# Fitting a nanobody to a ferredoxin surface

How does a protein grip a surface that water already serves well? This site on a 2Fe-2S ferredoxin-type domain-containing protein from Lacimicrobium mixes charged and polar side chains with small nonpolar patches. A binder has to cover those patches while compensating the polar groups for the water they lose.

Target sequence: MTAIRFIQPDGNAITINAESGVSLMVAAQENDLPGMAAICGGCCSCGTCHVQLPPESAEKVPAPYVGEQQILAQLPTATSGSRLACQVVVTDALENISVQLLEP

Starting nanobody (VHH): DVQLVESGGGVVQPGGSLRLSCVASGYDFSYIAMGWYRQAPGKEREKVAHITPYGHAWYADSAKGRFTISRDESKNTVYLQMNSLRPEDTAAYYCQALPWYTLDDYWGQGTLVTVSS

Here is the predicted structure of the unmutated complex.
């Protein structure tokens, strides 16, 4: 289990214990976190699971695949730390980080 | 542990402006998400604004168009610029810090804003 704090767009924070091997999106949904709509169900066709990762943590996850890059490029709030939560797999490297949810 | 010191509160006439400051120390400011809350007498504490380390800002509907949150990395400071103030903006304003590599959050002691003629 990996402790990860999800910060909603307005700054409300909820810490969950996520199982390694699930995505950040699945971990948030299993804990009924508000703000993680994931309308496309994680098929990488929408930006409703847009998150920002801490800078050093962003370097410790696999780089986004082309489909994810294309979705992120269409989001006006995307930054260098932006990922789609459905595409980020939980590992021990993410222990005790915050993940910032952004509005679609 | 993060320490937060707010300042800039005071008494102002309706339509006036104030800038609140919150200086953060005890953690690398570049990894701290910052926010402002307020609590008026007899009301629940409510969020006003939030800013991420990447500079992305969020505003409550009551603040949009009038308030601006910003951060100055060189001074380890987050600001809340409040324009076109109204009597209903009267509240104690609190700074919040959410360091991204810890699970704790931190709060300032608050600064009082009074909007009255």
């Amino acid at each position: 289990m990996t402790a990860i704090r999800f910060i909603q767009p307005d700054g409300n924070a909820i810490t969950i214990n996520a199982e390694s091997g699930v995505s950040l999106m699945v971990a948030a949904q299993e804990n009924d976190l508000p703000g993680m709509a994931a309308i496309c169900g994680g098929c990488c066709s929408c930006g409703t699971c847009h998150v920002q990762l801490p800078p050093e943590s962003a370097e410790k996850v696999p780089a986004p695949y082309v489909g994810e890059q294309q979705i992120l490029a269409q989001l006006p709030t995307a930054t260098s730390g932006s990922r789609l939560a459905c595409q980020v797999v939980v590992t021990d490297a993410l222990e005790n980080i915050s993940v910032q949810l952004l509005e679609p | 542990d993060v320490q937060l010191v707010e300042s800039g509160g005071g008494v102002v006439q309706p339509g006036g402006s104030l800038r609140l400051s919150c200086v953060a120390s005890g953690y690398d400011f570049s990894y701290i998400a910052m926010g402002w809350y307020r609590q008026a007498p007899g009301k629940e504490r409510e969020k006003v604004a939030h800013i991420t380390p990447y500079g992305h800002a969020w505003y409550a509907d009551s603040a949009k168009g009038r308030f601006t949150i910003s951060r100055d990395e060189s001074k380890n400071t987050v600001y809340l610029q409040m324009n076109s103030l109204r009597p209903e903006d009267t509240a104690a304003y609190y700074c919040q810090a959410l360091p991204w590599y810890t699970l704790d959050d931190y709060w300032g002691q608050g600064t009082l804003v009074t909007v009255s003629s």

Every structure and binding change here is a computational prediction, not an experimental observation. Numbering runs sequentially along each chain, without an antibody scheme.

Initially, the binder's CDR3 loop lies against the target strands bearing Arg5 and Ser98. CDR2 reaches from target Asp10 to Thr79, and CDR1 meets the helix at target Pro55 and Glu56. Each variant is compared with the baseline, the best design so far, and its replacements are kept only if it does better.

## 1. Tyr101Glu and Asp104Ala

What happens when CDR3 gains one acid and loses another?

Prediction: The variant is predicted to bind worse. Binder Tyr101 rests against target Pro54 and Ile97 and hydrogen-bonds to the Glu56 backbone. Glutamate gives this up and sits near the like charge of target Glu56, probably causing repulsion. Binder position 104 keeps its backbone hydrogen bond to target Arg5.

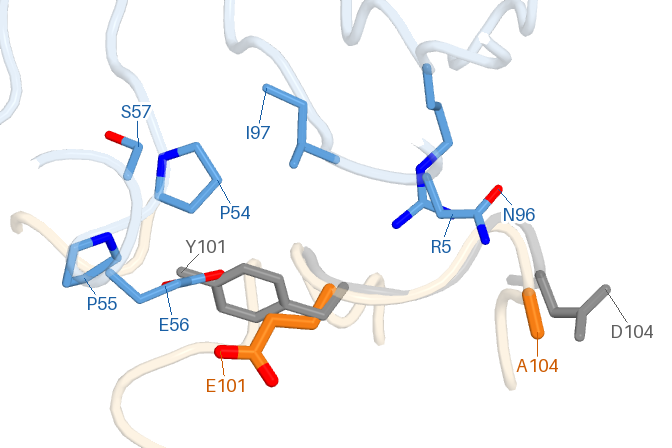
Tyr101Glu and Asp104Ala near target Arg5, Pro54 and Glu56, with old side chains gray, new ones orange and target residues blue. Dashes in these pictures mark polar contacts in a single prediction; the text counts only contacts that most of the models share.

## 2. His56Phe and Pro99Ile

How does the binder respond to these hydrophobic residues in CDR2 and CDR3?

Prediction: Predicted affinity falls sharply. In the baseline, His56 touches target Thr77 and Leu102, while the binder's Pro99 backbone bonds to target Arg5. Losing proline may loosen CDR3, but no reliable structure emerges to check this.

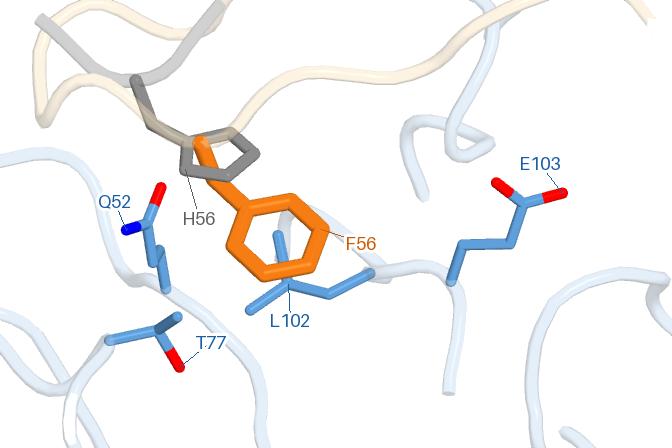
His56Phe beside target Thr77 and Leu102.

## 3. His50Gln, His56Phe and Thr102Pro

What if CDR2 loses both histidines while CDR3 gains a proline?

Prediction: The variant underperforms badly in silico, and its placement is uncertain. Binder His50 normally covers target Asp10 and Gly11 and hydrogen-bonds to Gln100. Binder Thr102 engages target Arg5 through its backbone, which proline could distort, though any of the replacements may contribute.

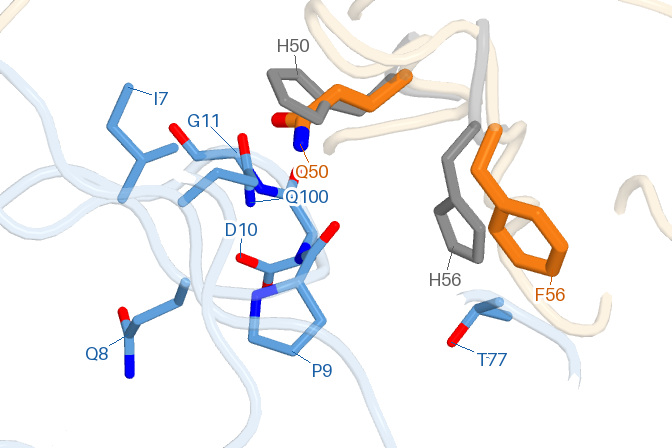
His56Phe and His50Gln with target Asp10, Thr77 and Gln100.

## 4. Tyr31Met, His56Tyr and Tyr101Leu

Does it matter which loops carry the tyrosines?

Prediction: Predicted affinity is essentially unchanged. Binder Met31 and Leu101 both touch target Pro54 but lack the tyrosines' hydrogen bonds to Glu56, and binder Leu103 stops packing against target Arg5. The new Tyr56 keeps histidine's contacts and adds a hydrogen bond to the target's Glu103 backbone. Gains and losses plausibly cancel, and the baseline stands.

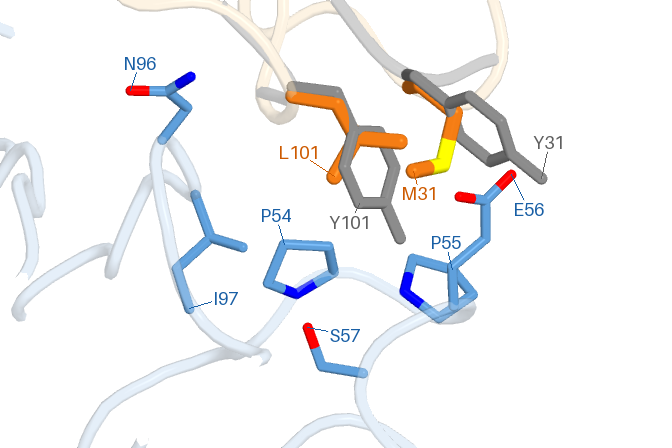
Tyr101Leu and Tyr31Met around target Pro54, Pro55 and Glu56.

## 5. His56Asp and Gln96Arg

What do an acid in CDR2 and a base in CDR3 bring?

Prediction: The predicted effect is strongly negative, with no dependable bound arrangement. Aspartate puts charge where histidine meets target Thr77 and Leu102, while arginine replaces a glutamine that only grazes target Gly11. Stripping water from either charge could be costly.

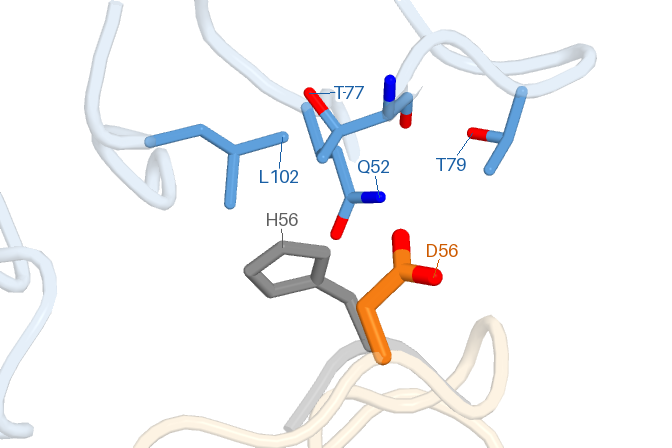
His56Asp near target Thr77, Thr79 and Leu102.

## 6. Pro99Asp and Trp100Arg

And if opposite charges sit side by side in CDR3?

Prediction: This variant is predicted to bind far worse. Binder Trp100 spreads over target Leu53, Pro54, Pro55, Ser98 and Gln100, pairing backbones with Ser98. Charge may suit this partly nonpolar patch poorly, and the loop also loses proline's rigidity. The new contacts cannot be assigned.

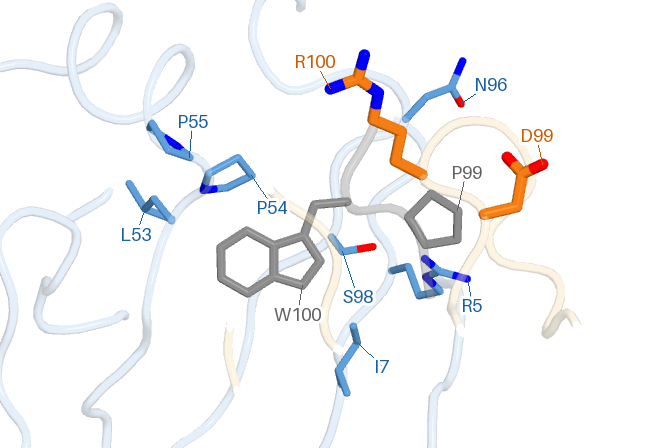
Trp100Arg and Pro99Asp with target Arg5, Pro54 and Ser98.

## 7. Thr52Leu, Trp100Asp and Leu103Tyr

How does an acid at position 100 fare alongside larger side chains elsewhere?

Prediction: Predicted affinity falls steeply, and the complex is unresolved. Aspartate offers little of tryptophan's packing surface, and leucine cannot reproduce threonine's hydrogen bond to target Gln52. Tyrosine might also crowd the space beside target Arg5, Thr15 and Asn96.

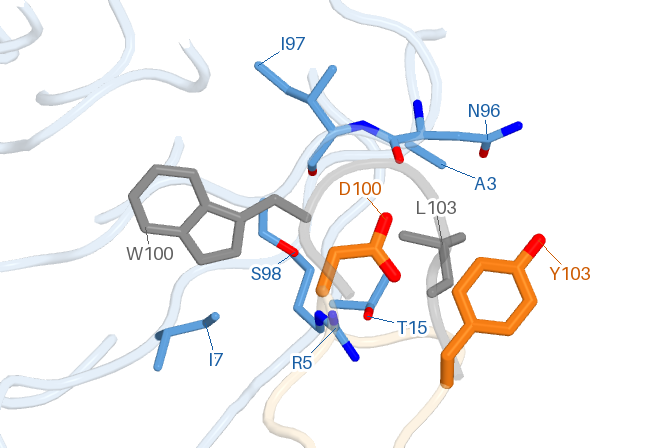
Trp100Asp and Leu103Tyr near target Arg5, Thr15 and Ser98.

## 8. His56Pro, Leu98Thr and Tyr101Leu

What comes of shrinking these interface side chains?

Prediction: The variant heavily underperforms in silico and has no trustworthy docking. Binder Leu98 ordinarily lies against target Arg5 and Ile7, which the shorter, more polar threonine may cover less well. Proline could also bend CDR2. Tyr101Leu appears in the neutral variant 4, so it seems an unlikely sole cause.

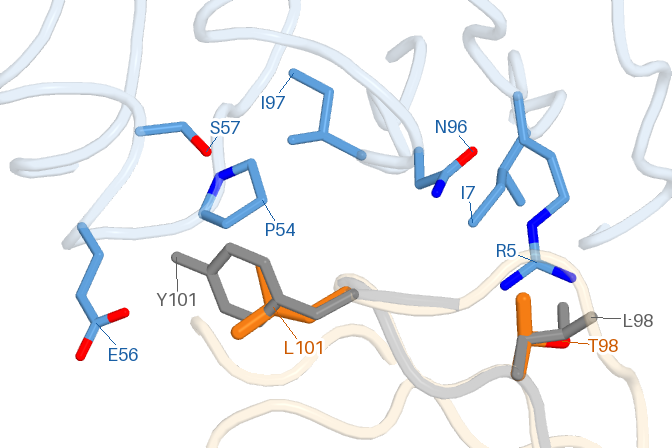
Tyr101Leu and Leu98Thr with target Arg5, Ile7 and Pro54.

## 9. Tyr54Phe, Tyr101Lys and Leu103Val

What does a lysine in CDR3 do when combined with two conservative trims?

Prediction: The predicted effect is large and negative. Lysine forms a salt bridge with target Glu56 but abandons Pro54 and Ile97. Phenylalanine preserves packing against target Gln52, Pro55, Thr79 and Gly81 but loses the hydrogen bond to the Leu53 backbone, and valine loses contact with target Arg5. The salt bridge apparently cannot repay these combined losses.

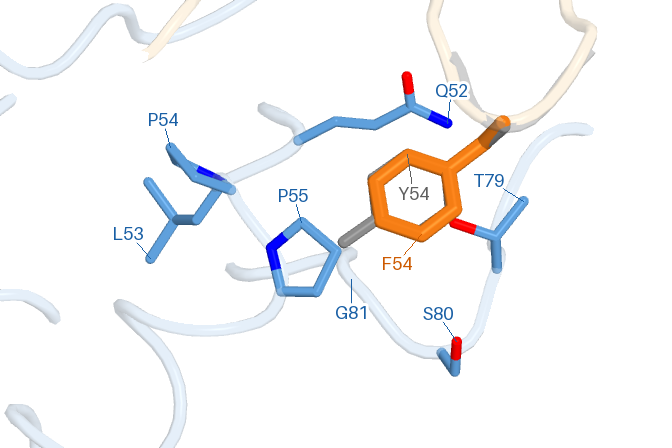
Tyr54Phe among target Gln52, Leu53, Pro55 and Thr79.

## 10. Tyr54Glu, Trp58Glu and Leu98Tyr

What if CDR2 trades rings for acids while CDR3 gains a ring?

Prediction: Much worse binding is predicted, without a credible structure. Binder Trp58 normally covers target Pro9 and Asp10 and hydrogen-bonds to Glu103. Glutamate there would face acidic neighbours, so repulsion may compound the loss of aromatic surface.

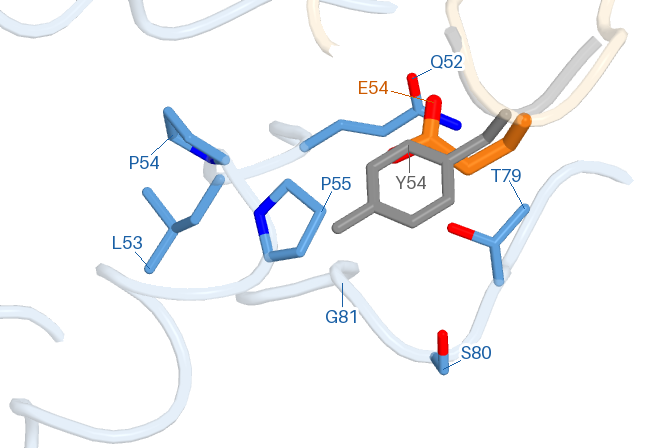
Tyr54Glu beside target Gln52, Pro55 and Thr79.

## 11. Thr52Ile, Trp58Tyr and Pro99Thr

How do replacements that leave charge alone compare?

Prediction: Predicted affinity falls a long way. Isoleucine lacks the hydroxyl with which threonine can bond to target Gln52, tyrosine reshapes the ring over target Pro9, and losing proline frees the CDR3 backbone. The modelled complex is too uncertain to separate these possible causes.

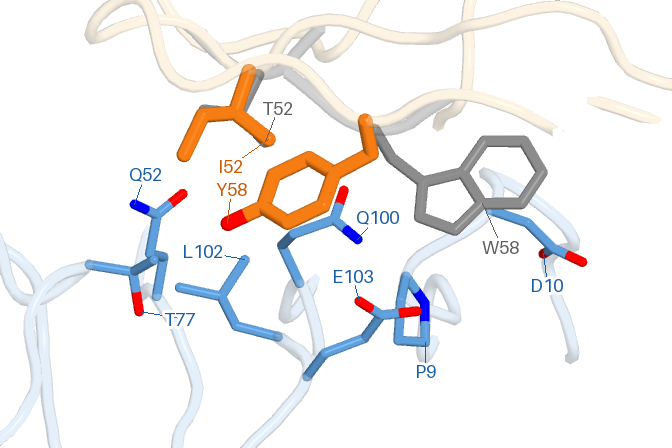
Trp58Tyr and Thr52Ile with target Pro9, Gln52 and Glu103.

## 12. Tyr54Phe and Leu98Trp

What follows from removing a CDR2 hydroxyl and enlarging a CDR3 side chain?

Prediction: The pair underperforms by a wide margin in silico, leaving the binding geometry unclear. Phenylalanine cannot donate tyrosine's hydrogen bond to target Leu53, and tryptophan may be too bulky for leucine's place against target Arg5 and Ile7.

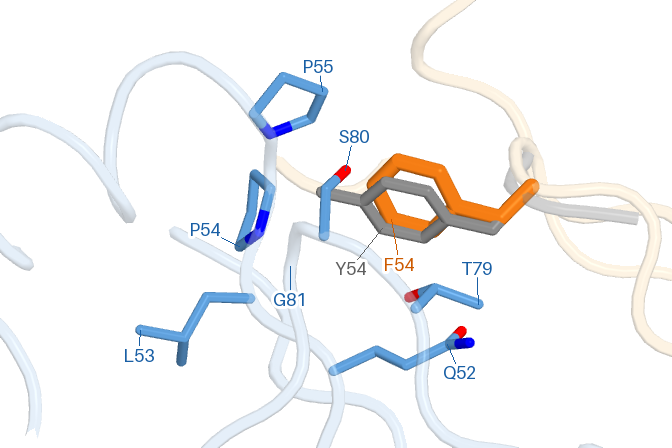
Tyr54Phe near target Leu53, Pro55 and Gly81.

## 13. Tyr54Phe, Trp58Ala and Leu103Pro

How does the same phenylalanine fare with alanine and proline as partners?

Prediction: The variant is predicted to bind much worse and cannot be placed reliably. Alanine removes the ring covering target Pro9 and Asp10, while proline may disturb the backbone that engages target Arg5. Tyr54Phe has not appeared alone, so its own cost is unknown.

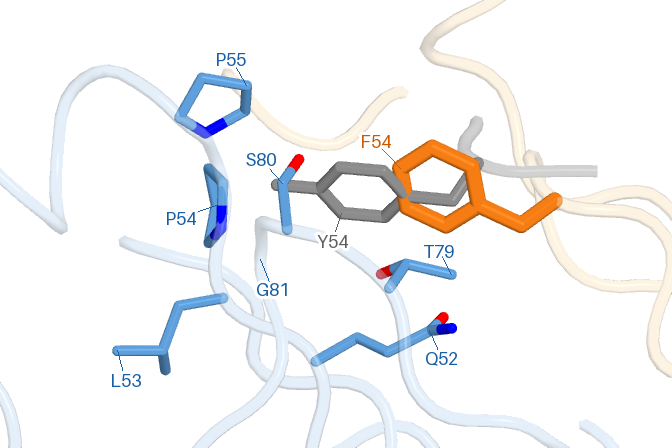
Tyr54Phe with target Gln52, Leu53 and Thr79.

## 14. Tyr54His and Tyr101Met

What changes when histidine and methionine stand in for tyrosines?

Prediction: The predicted effect is severely negative. In the baseline, these tyrosines combine packing with hydrogen bonds to the target backbone, at Leu53 and Glu56 respectively. Histidine's shorter reach and methionine's lack of a donor may matter, although no firm structure confirms it.

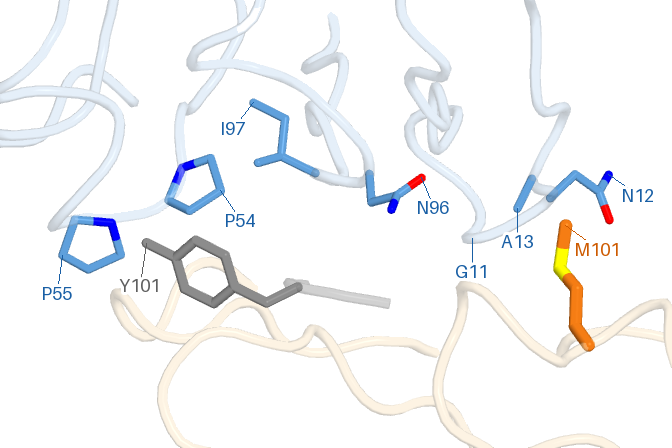
Tyr101Met near target Pro54, Asn96 and Ile97.

## 15. Trp100Leu and Asp104Tyr

What if CDR3 loses one ring and gains another in place of an acid?

Prediction: Predicted affinity rises, and both replacements enter the baseline. Leucine covers less than tryptophan but retains target Pro54 and Ser98, including the backbone pairing. Tyrosine keeps position 104's backbone bond to target Arg5.

Elsewhere, binder Pro53 now touches target Pro55, and binder Asp105 forms a salt bridge with target Arg5. These indirect gains may explain the improvement, which cannot be assigned to either replacement alone.

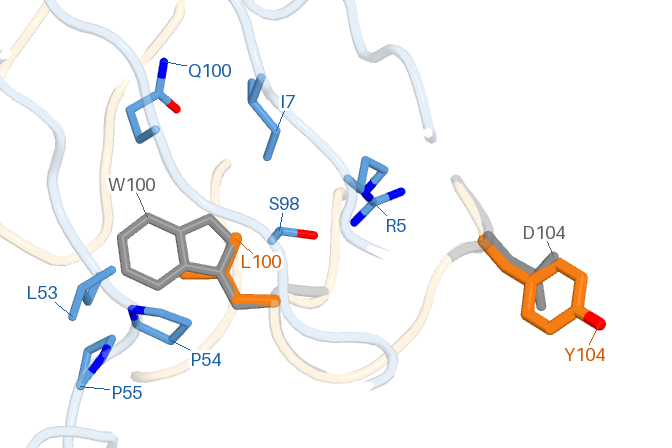
Trp100Leu and Asp104Tyr with target Arg5, Pro54 and Ser98.

## 16. Pro53Asp, Leu100Ser and Leu103Phe

How does this baseline take two polar residues and an extra ring?

Prediction: The variant greatly underperforms in silico, with no well-defined complex. Aspartate and serine replace nonpolar groups lying on target Pro55 and Pro54, probably weakening hydrophobic contact. Phenylalanine may also fit poorly beside target Thr15 and Asn96.

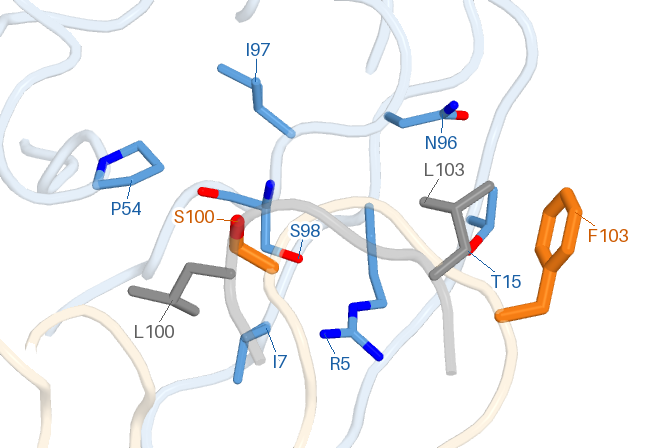
Leu100Ser and Leu103Phe near target Thr15, Pro54 and Ser98.

## 17. His50Leu and Pro53Trp

What does extra hydrophobic surface do for CDR2?

Prediction: Predicted affinity falls drastically. Leucine cannot make histidine's hydrogen bond to target Gln100, and tryptophan needs far more room than proline beside target Pro55. Crowding is plausible, but the variant's position is too doubtful to show it.

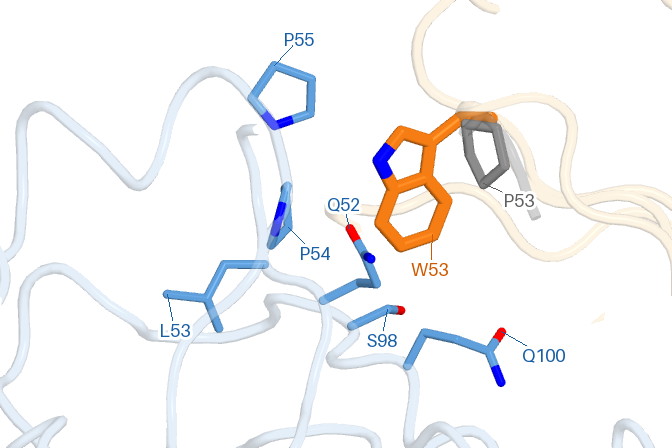
Pro53Trp beside target Gln52, Pro55 and Gln100.

## 18. Thr52Asp, Tyr54Arg and His56Phe

What happens when CDR2 receives an acid, a base and a phenyl ring together?

Prediction: The variant outperforms the baseline in silico and takes its place. The binder shifts on the target. Aspartate keeps threonine's contact with target Gln100 but loses the bond to Gln52. Arginine gives up tyrosine's bond to target Leu53, instead bonding to the Pro76 backbone and lying along Thr77 and Thr79. Position 56 moves from target Thr77 and Leu102 to Pro9 and Glu103.

In CDR1, Tyr27 and the Ser30 backbone gain hydrogen bonds to target Glu56 and Gln52 respectively. Meanwhile binder His50 loses its bond to target Gln100, and binder Lys47 and Pro53 stop packing against target Asp10 and Pro55. The benefit probably reflects the whole rearrangement, since His56Phe also occurs in variants that fare much worse.

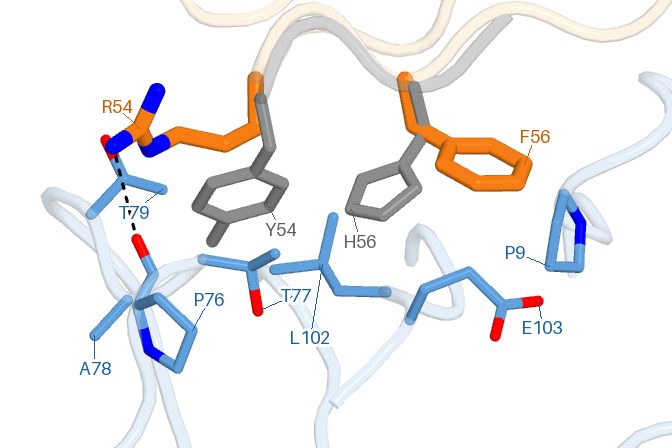
Tyr54Arg and His56Phe with target Pro9, Pro76, Thr77 and Glu103.

## 19. Phe56Tyr and Leu103Ile

Do an added hydroxyl and a relocated methyl branch make a difference?

Prediction: The predicted effect is about neutral, so neither is kept. Tyrosine touches target Pro9 and Glu103 as phenylalanine does. Isoleucine still engages target Arg5 and Asn96, exchanges Ala3 and Ile4 for Thr15 and Ile97, and adds backbone pairing with Asn96. The trade appears even.

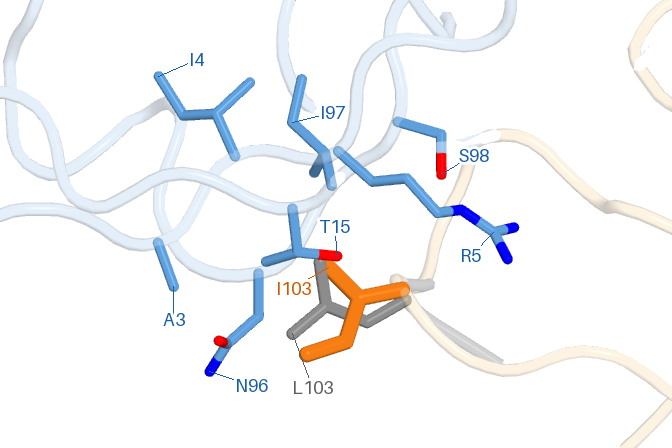
Leu103Ile among target Arg5, Thr15, Asn96 and Ile97.

## What this target wants

The best design overall is variant 18, which is predicted to bind better than the start. It carries Thr52Asp, Tyr54Arg, His56Phe, Trp100Leu and Asp104Tyr.

Final sequence: DVQLVESGGGVVQPGGSLRLSCVASGYDFSYIAMGWYRQAPGKEREKVAHIDPRGFAWYADSAKGRFTISRDESKNTVYLQMNSLRPEDTAAYYCQALPLYTLYDYWGQGTLVTVSS

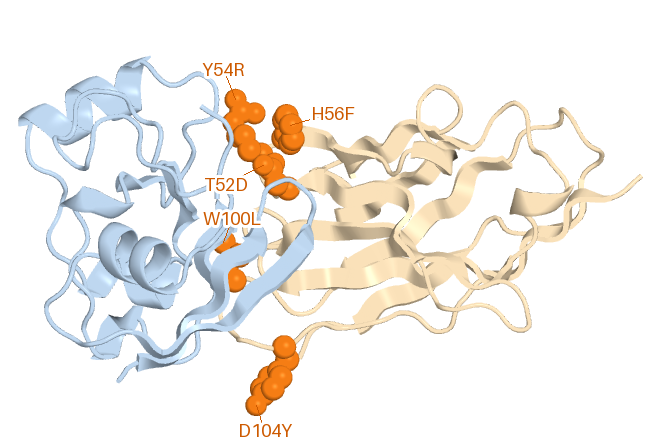
The whole final complex, with the target pale blue, the binder pale orange and side chains that differ from the start as orange spheres.

The predictions favor a CDR3 whose backbone hydrogen-bonds to target Arg5 and Ser98, supported by medium-sized nonpolar side chains. Binder Leu98 covers target Ile7, binder Leu100 covers target Pro54, and leucine or isoleucine serves at position 103. Binder Asp105 supplies a countercharge for target Arg5.

In CDR2, they favor His50 and Trp58 against target Asp10, with phenylalanine or tyrosine at position 56 over target Pro9. Position 54 seems to need a long donor that reaches the target backbone: tyrosine originally, or arginine together with binder Asp52 and Phe56. In CDR1, Tyr27 and Tyr31 cover the target stretch from Gln52 to Glu56.

The predictions disfavor combinations that put charged or small polar residues at binder position 100, put rings at 98 or 103, replace Trp58 or Pro99, or add prolines to the contacting loops. Because every variant changes several residues, these are patterns and not isolated effects. Overall, they favor keeping the nonpolar patches covered while giving nearby polar groups a partner.